Student: The target is a polyketide cyclase from Actinomycetota: MARYVTTIPSSKTPAEAFAYMADLRNFSEWDRNIIKVEQIEGNGPGLNTVFDITVRGMGGKPSVLRYKTVEFDEHTNILVKGRNTLFTSIDRVTVVPTATGCDVTYDAILTANWIVAPMNLVLGAVFNKVGNAATKGLRRVLA

The starting antibody Fv, numbered sequentially along each chain, is: VH: QITLKESGPTLVKPTQTLTLTCTFSGFSLSDGLVVDSWIRQPPGKALEWLALINFFDFKYNNPSLKSRLTVTKDTSKNQVVLTMTNMDPVDTATYYCARVDALYPFLYWGQGTLVTVSS VL: DIQMTQSPSSLSTSVGDRVTITCRASQGIDEDLAWYQQKPGKAPKLLIYEATSLLSGVASRFSGSGSGTDFTFTISSLQPEDVATYFCQQDDSPPITFGQGTKLEIK

Tutor: All the structures here, and every gain, loss or neutral effect, are computational estimates rather than measurements.

Student: Is the variant with heavy F58L and light S93M worse at binding than the start?

Tutor: No, it is predicted to be equivalent. Leucine rests on target Pro118 as phenylalanine does, and light residue 93 only grazes target Trp114 either way. The start remains the working design.

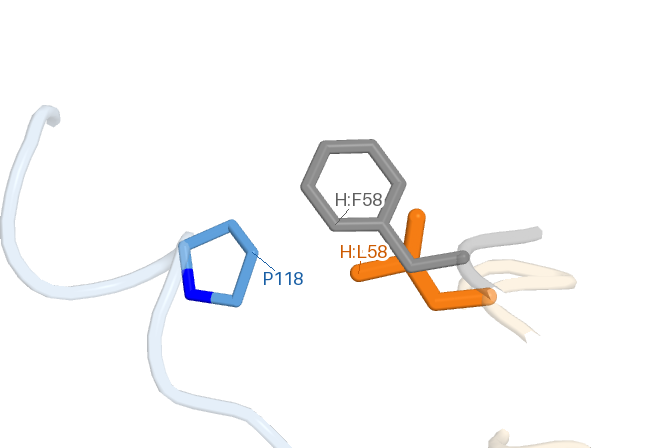
Heavy F58L beside target Pro118, with the old side chain gray, the new one orange and the target blue. Throughout, dashed lines are the polar contacts of just the one model drawn; only those that persist from model to model count as bonds in the text.

Student: True or false: heavy V35A with heavy F56R strengthens binding.

Tutor: False; predicted binding is essentially unchanged, and neither is kept. Alanine hardly reaches target Ile115, which valine packs against, and arginine gives up phenylalanine's contact with target Met119. Both losses seem tolerable.

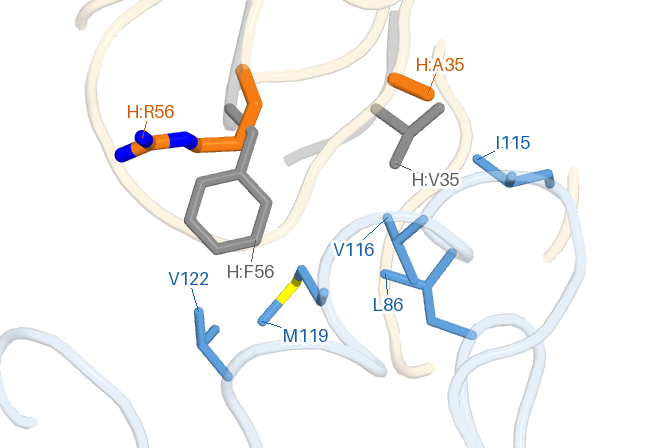
Heavy V35A and F56R with target Leu86, Ile115 and Met119.

Student: Does heavy V100M make a better or a worse binder?

Tutor: A better one, by prediction, so it enters the working design. Both side chains lie against target Thr85, but now heavy Leu33 meets target Leu86 and heavy Trp49 meets target Trp114, while two hydrogen bonds elsewhere disappear. The longer, flexible methionine may let the surrounding hydrophobic residues settle better.

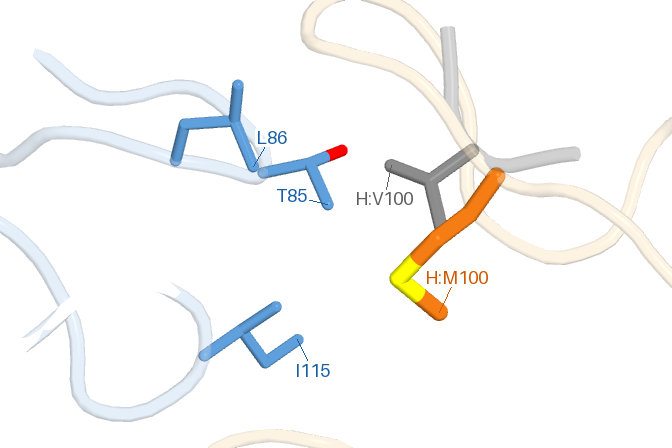
Heavy V100M with target Thr85, Leu86 and Ile115.

Student: Does heavy F55N do anything to binding at all?

Tutor: Not really; it is computed to be neutral and is not kept. Asparagine loses the ring's contacts with target Val116 and Met119. Heavy Leu33 picks up target Phe87 and Met119, which may compensate.

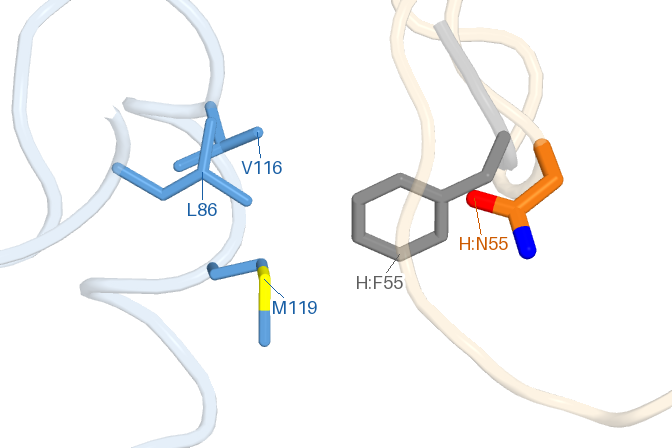
Heavy F55N with target Leu86, Val116 and Met119.

Student: Do heavy L103N and light D92F reduce binding?

Tutor: No, they increase predicted binding, and both are carried forward. At heavy 103, packing against target Val64 becomes a hydrogen bond to its backbone, a natural partner for an amide. Light 92 goes from brushing target Trp114 to lying against target Arg83. This variant alone cannot divide the credit.

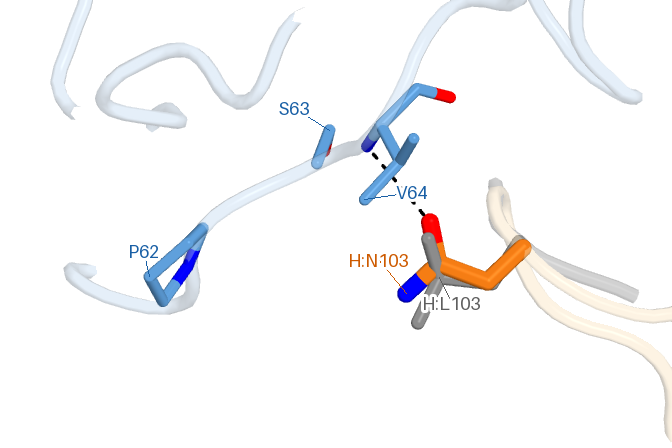
Heavy L103N with target Pro62, Ser63 and Val64.

Student: Tell me what heavy Y104K with light D91Y does to affinity.

Tutor: It lowers predicted affinity, so the working design stands. Heavy 104 only skims target Thr85 either way. Light Tyr91 keeps the backbone hydrogen bond to target Trp114 and adds packing on target Thr85, but heavy Met100 and Trp49 lose contacts with those residues. Either replacement could be responsible.

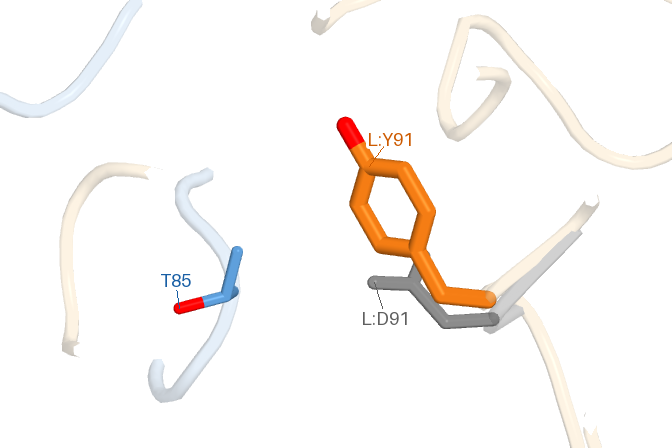
Light D91Y with target Thr85.

Student: Is the variant with heavy F58R and light T52W worse than the working design?

Tutor: Yes, it is predicted to bind worse and is set aside. Arginine retains target Pro118 but loses phenylalanine's contact with target Ile115. Tryptophan covers target Val50, Arg66 and Lys68, where threonine scarcely reaches the arginine. Touching more surface is evidently no guarantee of a gain.

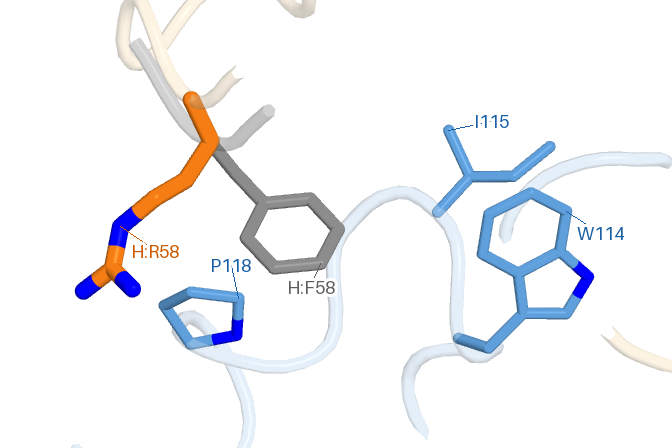
Heavy F58R with target Trp114, Ile115 and Pro118.

Student: True or false: heavy N103F strengthens binding.

Tutor: False; modelled binding gets weaker, so asparagine stays. Phenylalanine packs against target Val64, but its ring cannot make the hydrogen bond to that backbone, and heavy Met100 loses target Thr85. Together with the earlier leucine, this suggests the position prefers a polar partner to a greasy one.

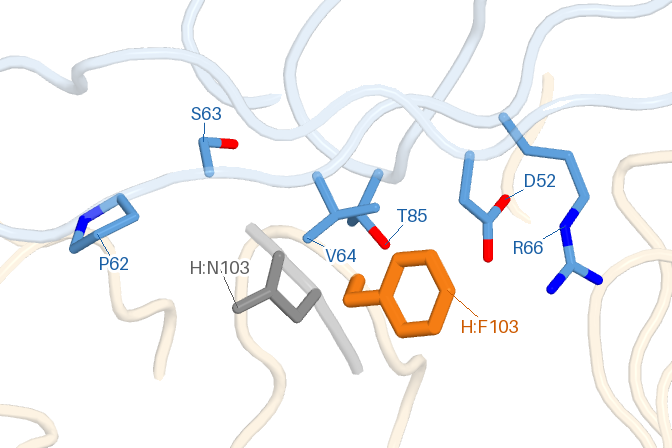
Heavy N103F with target Pro62, Ser63, Val64 and Arg66.

Student: Do heavy V35L and light S53D make a better or a worse binder?

Tutor: A far worse one in the predictions, and neither is kept. Leucine still contacts target Ile115, and aspartate turns a hydrogen bond with target Arg66 into a salt bridge. Both look harmless, yet heavy Trp49 and Leu52 lose target Trp114. Extra bulk at heavy 35 might disturb that packing, though the aspartate cannot be cleared.

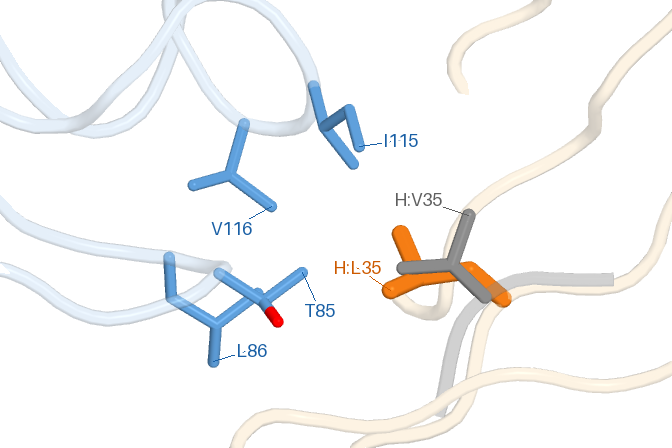
Heavy V35L with target Thr85, Leu86, Ile115 and Val116.

Student: Do heavy A102Y and light P94Y do anything to binding?

Tutor: Yes, they are predicted to weaken it greatly, so both are dropped. Heavy Tyr102 keeps alanine's backbone pairing with target Thr85 and adds contacts with target Pro62, Ser63 and Asn84. Light Tyr94 sits against target Trp114, as proline does. Heavy Trp49 and Phe56 lose packing, but the contacts do not readily explain so large a fall.

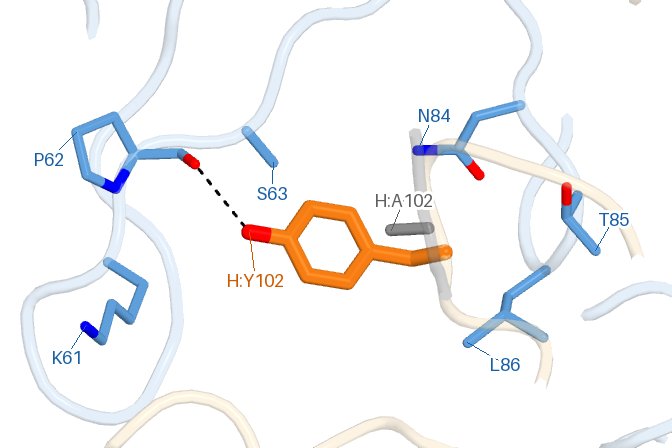
Heavy A102Y with target Pro62, Ser63, Asn84, Thr85 and Leu86.

Student: Do light D32E and light F92A reduce binding?

Tutor: No, predicted binding holds, and the working design is unchanged. Glutamate preserves aspartate's charge and its salt bridge to target Arg83. Alanine loses the ring's packing on that arginine, which suggests this packing matters little.

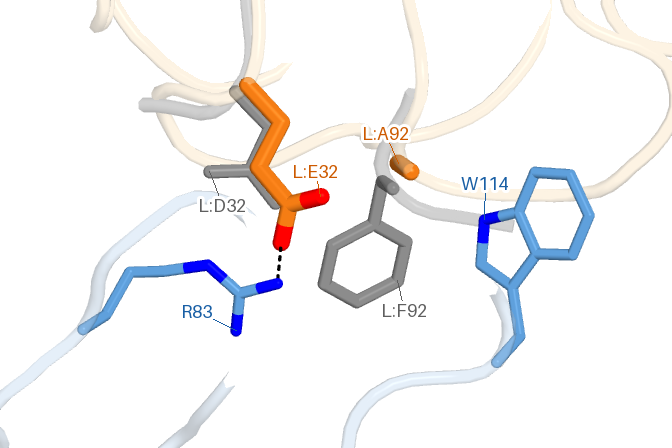
Light D32E and F92A with target Arg83 and Trp114.

Student: Tell me what heavy F58S with heavy A102S does to affinity.

Tutor: It leaves computed affinity about the same, and neither is adopted. Heavy Ser58 gives up most of the ring's contact with target Ile115 and Pro118, while heavy Ser102 adds hydrogen bonds to target Ser63 and Asn84. A loss and a gain may cancel, or both may be small.

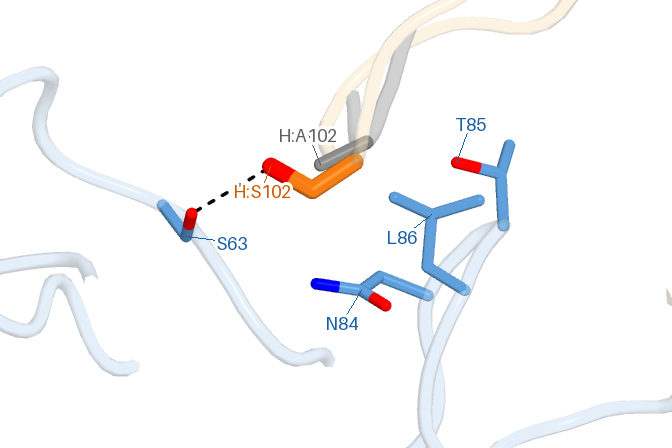
Heavy A102S with target Ser63, Asn84, Thr85 and Leu86.

Student: Is the light F92L variant worse at binding?

Tutor: No, it is predicted to be equivalent, and phenylalanine stays. Leucine only brushes target Arg83 and Trp114, so the ring again looks dispensable. That points toward heavy L103N as the source of the earlier paired gain, although removing light Asp92 may also help.

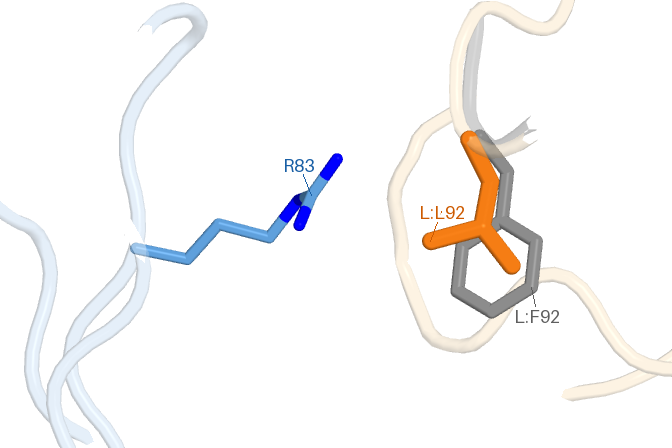
Light F92L with target Arg83.

Student: True or false: heavy A102D with light D91W strengthens binding.

Tutor: True, predicted binding improves, and both join the working design. Heavy Asp102 keeps alanine's contacts, adds hydrogen bonds to target Ser63 and Asn84, and reaches target Phe87. Light Trp91 retains the backbone bond to target Trp114, packs against target Thr85 and Ile115, and hydrogen-bonds to that threonine's backbone. Tryptophan offers both a broad face and a hydrogen-bond donor, which may suit this partly polar spot, but neither replacement appears alone.

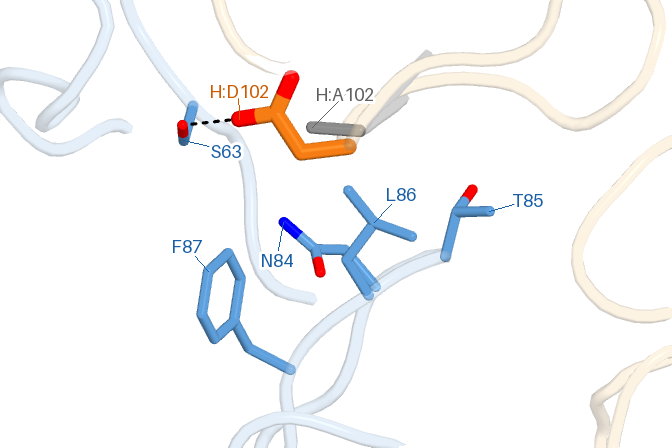
Heavy A102D with target Ser63, Asn84, Thr85, Leu86 and Phe87.

Student: Does heavy L52R make a better or a worse binder?

Tutor: A much worse one, as modelled, so leucine stays. Leucine nestles against target Trp114 and Ile115. Arginine hydrogen-bonds to their backbones but loses the packing on the tryptophan, and heavy Val35, Phe56 and Phe58 also lose contacts. The new bonds probably cannot repay placing a charge in a hydrophobic patch.

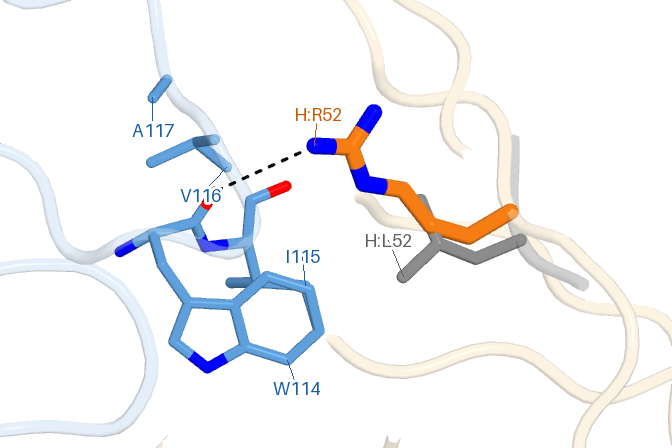
Heavy L52R with target Trp114, Ile115, Val116 and Ala117.

Student: Do heavy L52N and heavy D101Y reduce binding?

Tutor: Yes, predicted binding falls sharply, and neither is kept. Asparagine hardly reaches target Trp114 and Ile115. Heavy 101 trades a backbone hydrogen bond to target Thr85 for packing on target Lys61, and neighboring heavy Asp102 loses contacts. This fits a need for hydrophobic packing at heavy 52, though the tyrosine may share the blame.

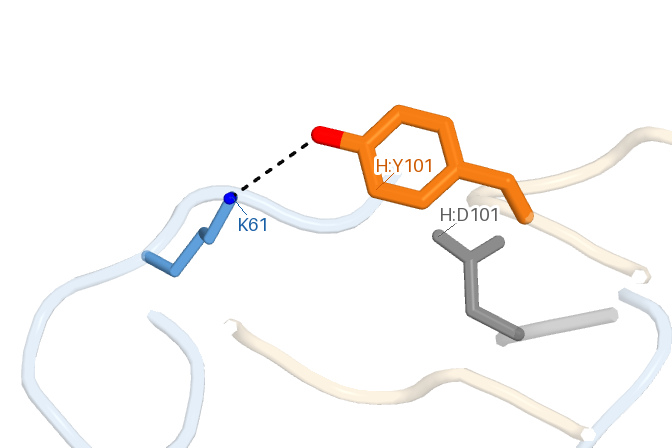
Heavy D101Y with target Lys61.

Student: Which variant ranks best overall?

Tutor: The one carrying heavy V100M, A102D and L103N with light D91W and D92F. It is predicted to bind far better than the start, with a confidently modelled interface.

Its sequence is: VH: QITLKESGPTLVKPTQTLTLTCTFSGFSLSDGLVVDSWIRQPPGKALEWLALINFFDFKYNNPSLKSRLTVTKDTSKNQVVLTMTNMDPVDTATYYCARMDDNYPFLYWGQGTLVTVSS VL: DIQMTQSPSSLSTSVGDRVTITCRASQGIDEDLAWYQQKPGKAPKLLIYEATSLLSGVASRFSGSGSGTDFTFTISSLQPEDVATYFCQQWFSPPITFGQGTKLEIK

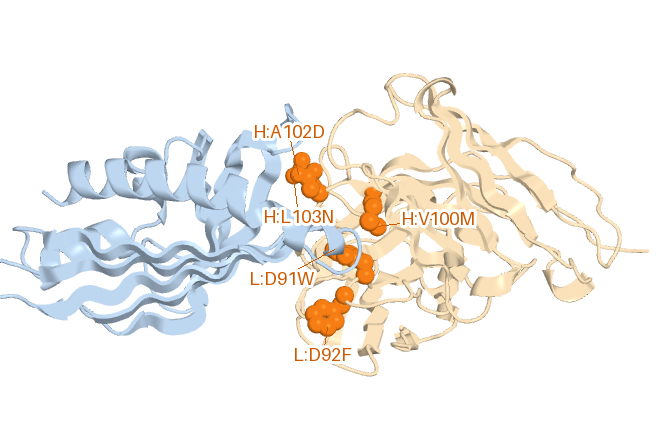
The final complex, with the target pale blue, the binder pale orange and side chains that differ from the start as orange spheres.

Student: What does this target want from a binder?

Tutor: The predictions favor hydrophobic cover for target Trp114 and Ile115, supplied by heavy Val35, Trp49 and Leu52 and light Trp91, Pro94 and Ile96. The clearest evidence is for heavy Leu52.

Around target Thr85 they favor methionine at heavy 100, backbone hydrogen bonds from heavy 101 and 102, and heavy Asp102 paired with light Trp91. Heavy 103 does best with asparagine, which bonds to the backbone of the target's Pro62 to Val64 strand. Acidic side chains at light 30 to 32 meet target Arg83, while heavy 55 and light 92 tolerate smaller residues.

The predictions argue against charged or polar residues at heavy 52 and phenylalanine at heavy 103. Added bulk at heavy 35, 101 or 102, or at light 94, also deserves caution, though that evidence comes only from paired replacements.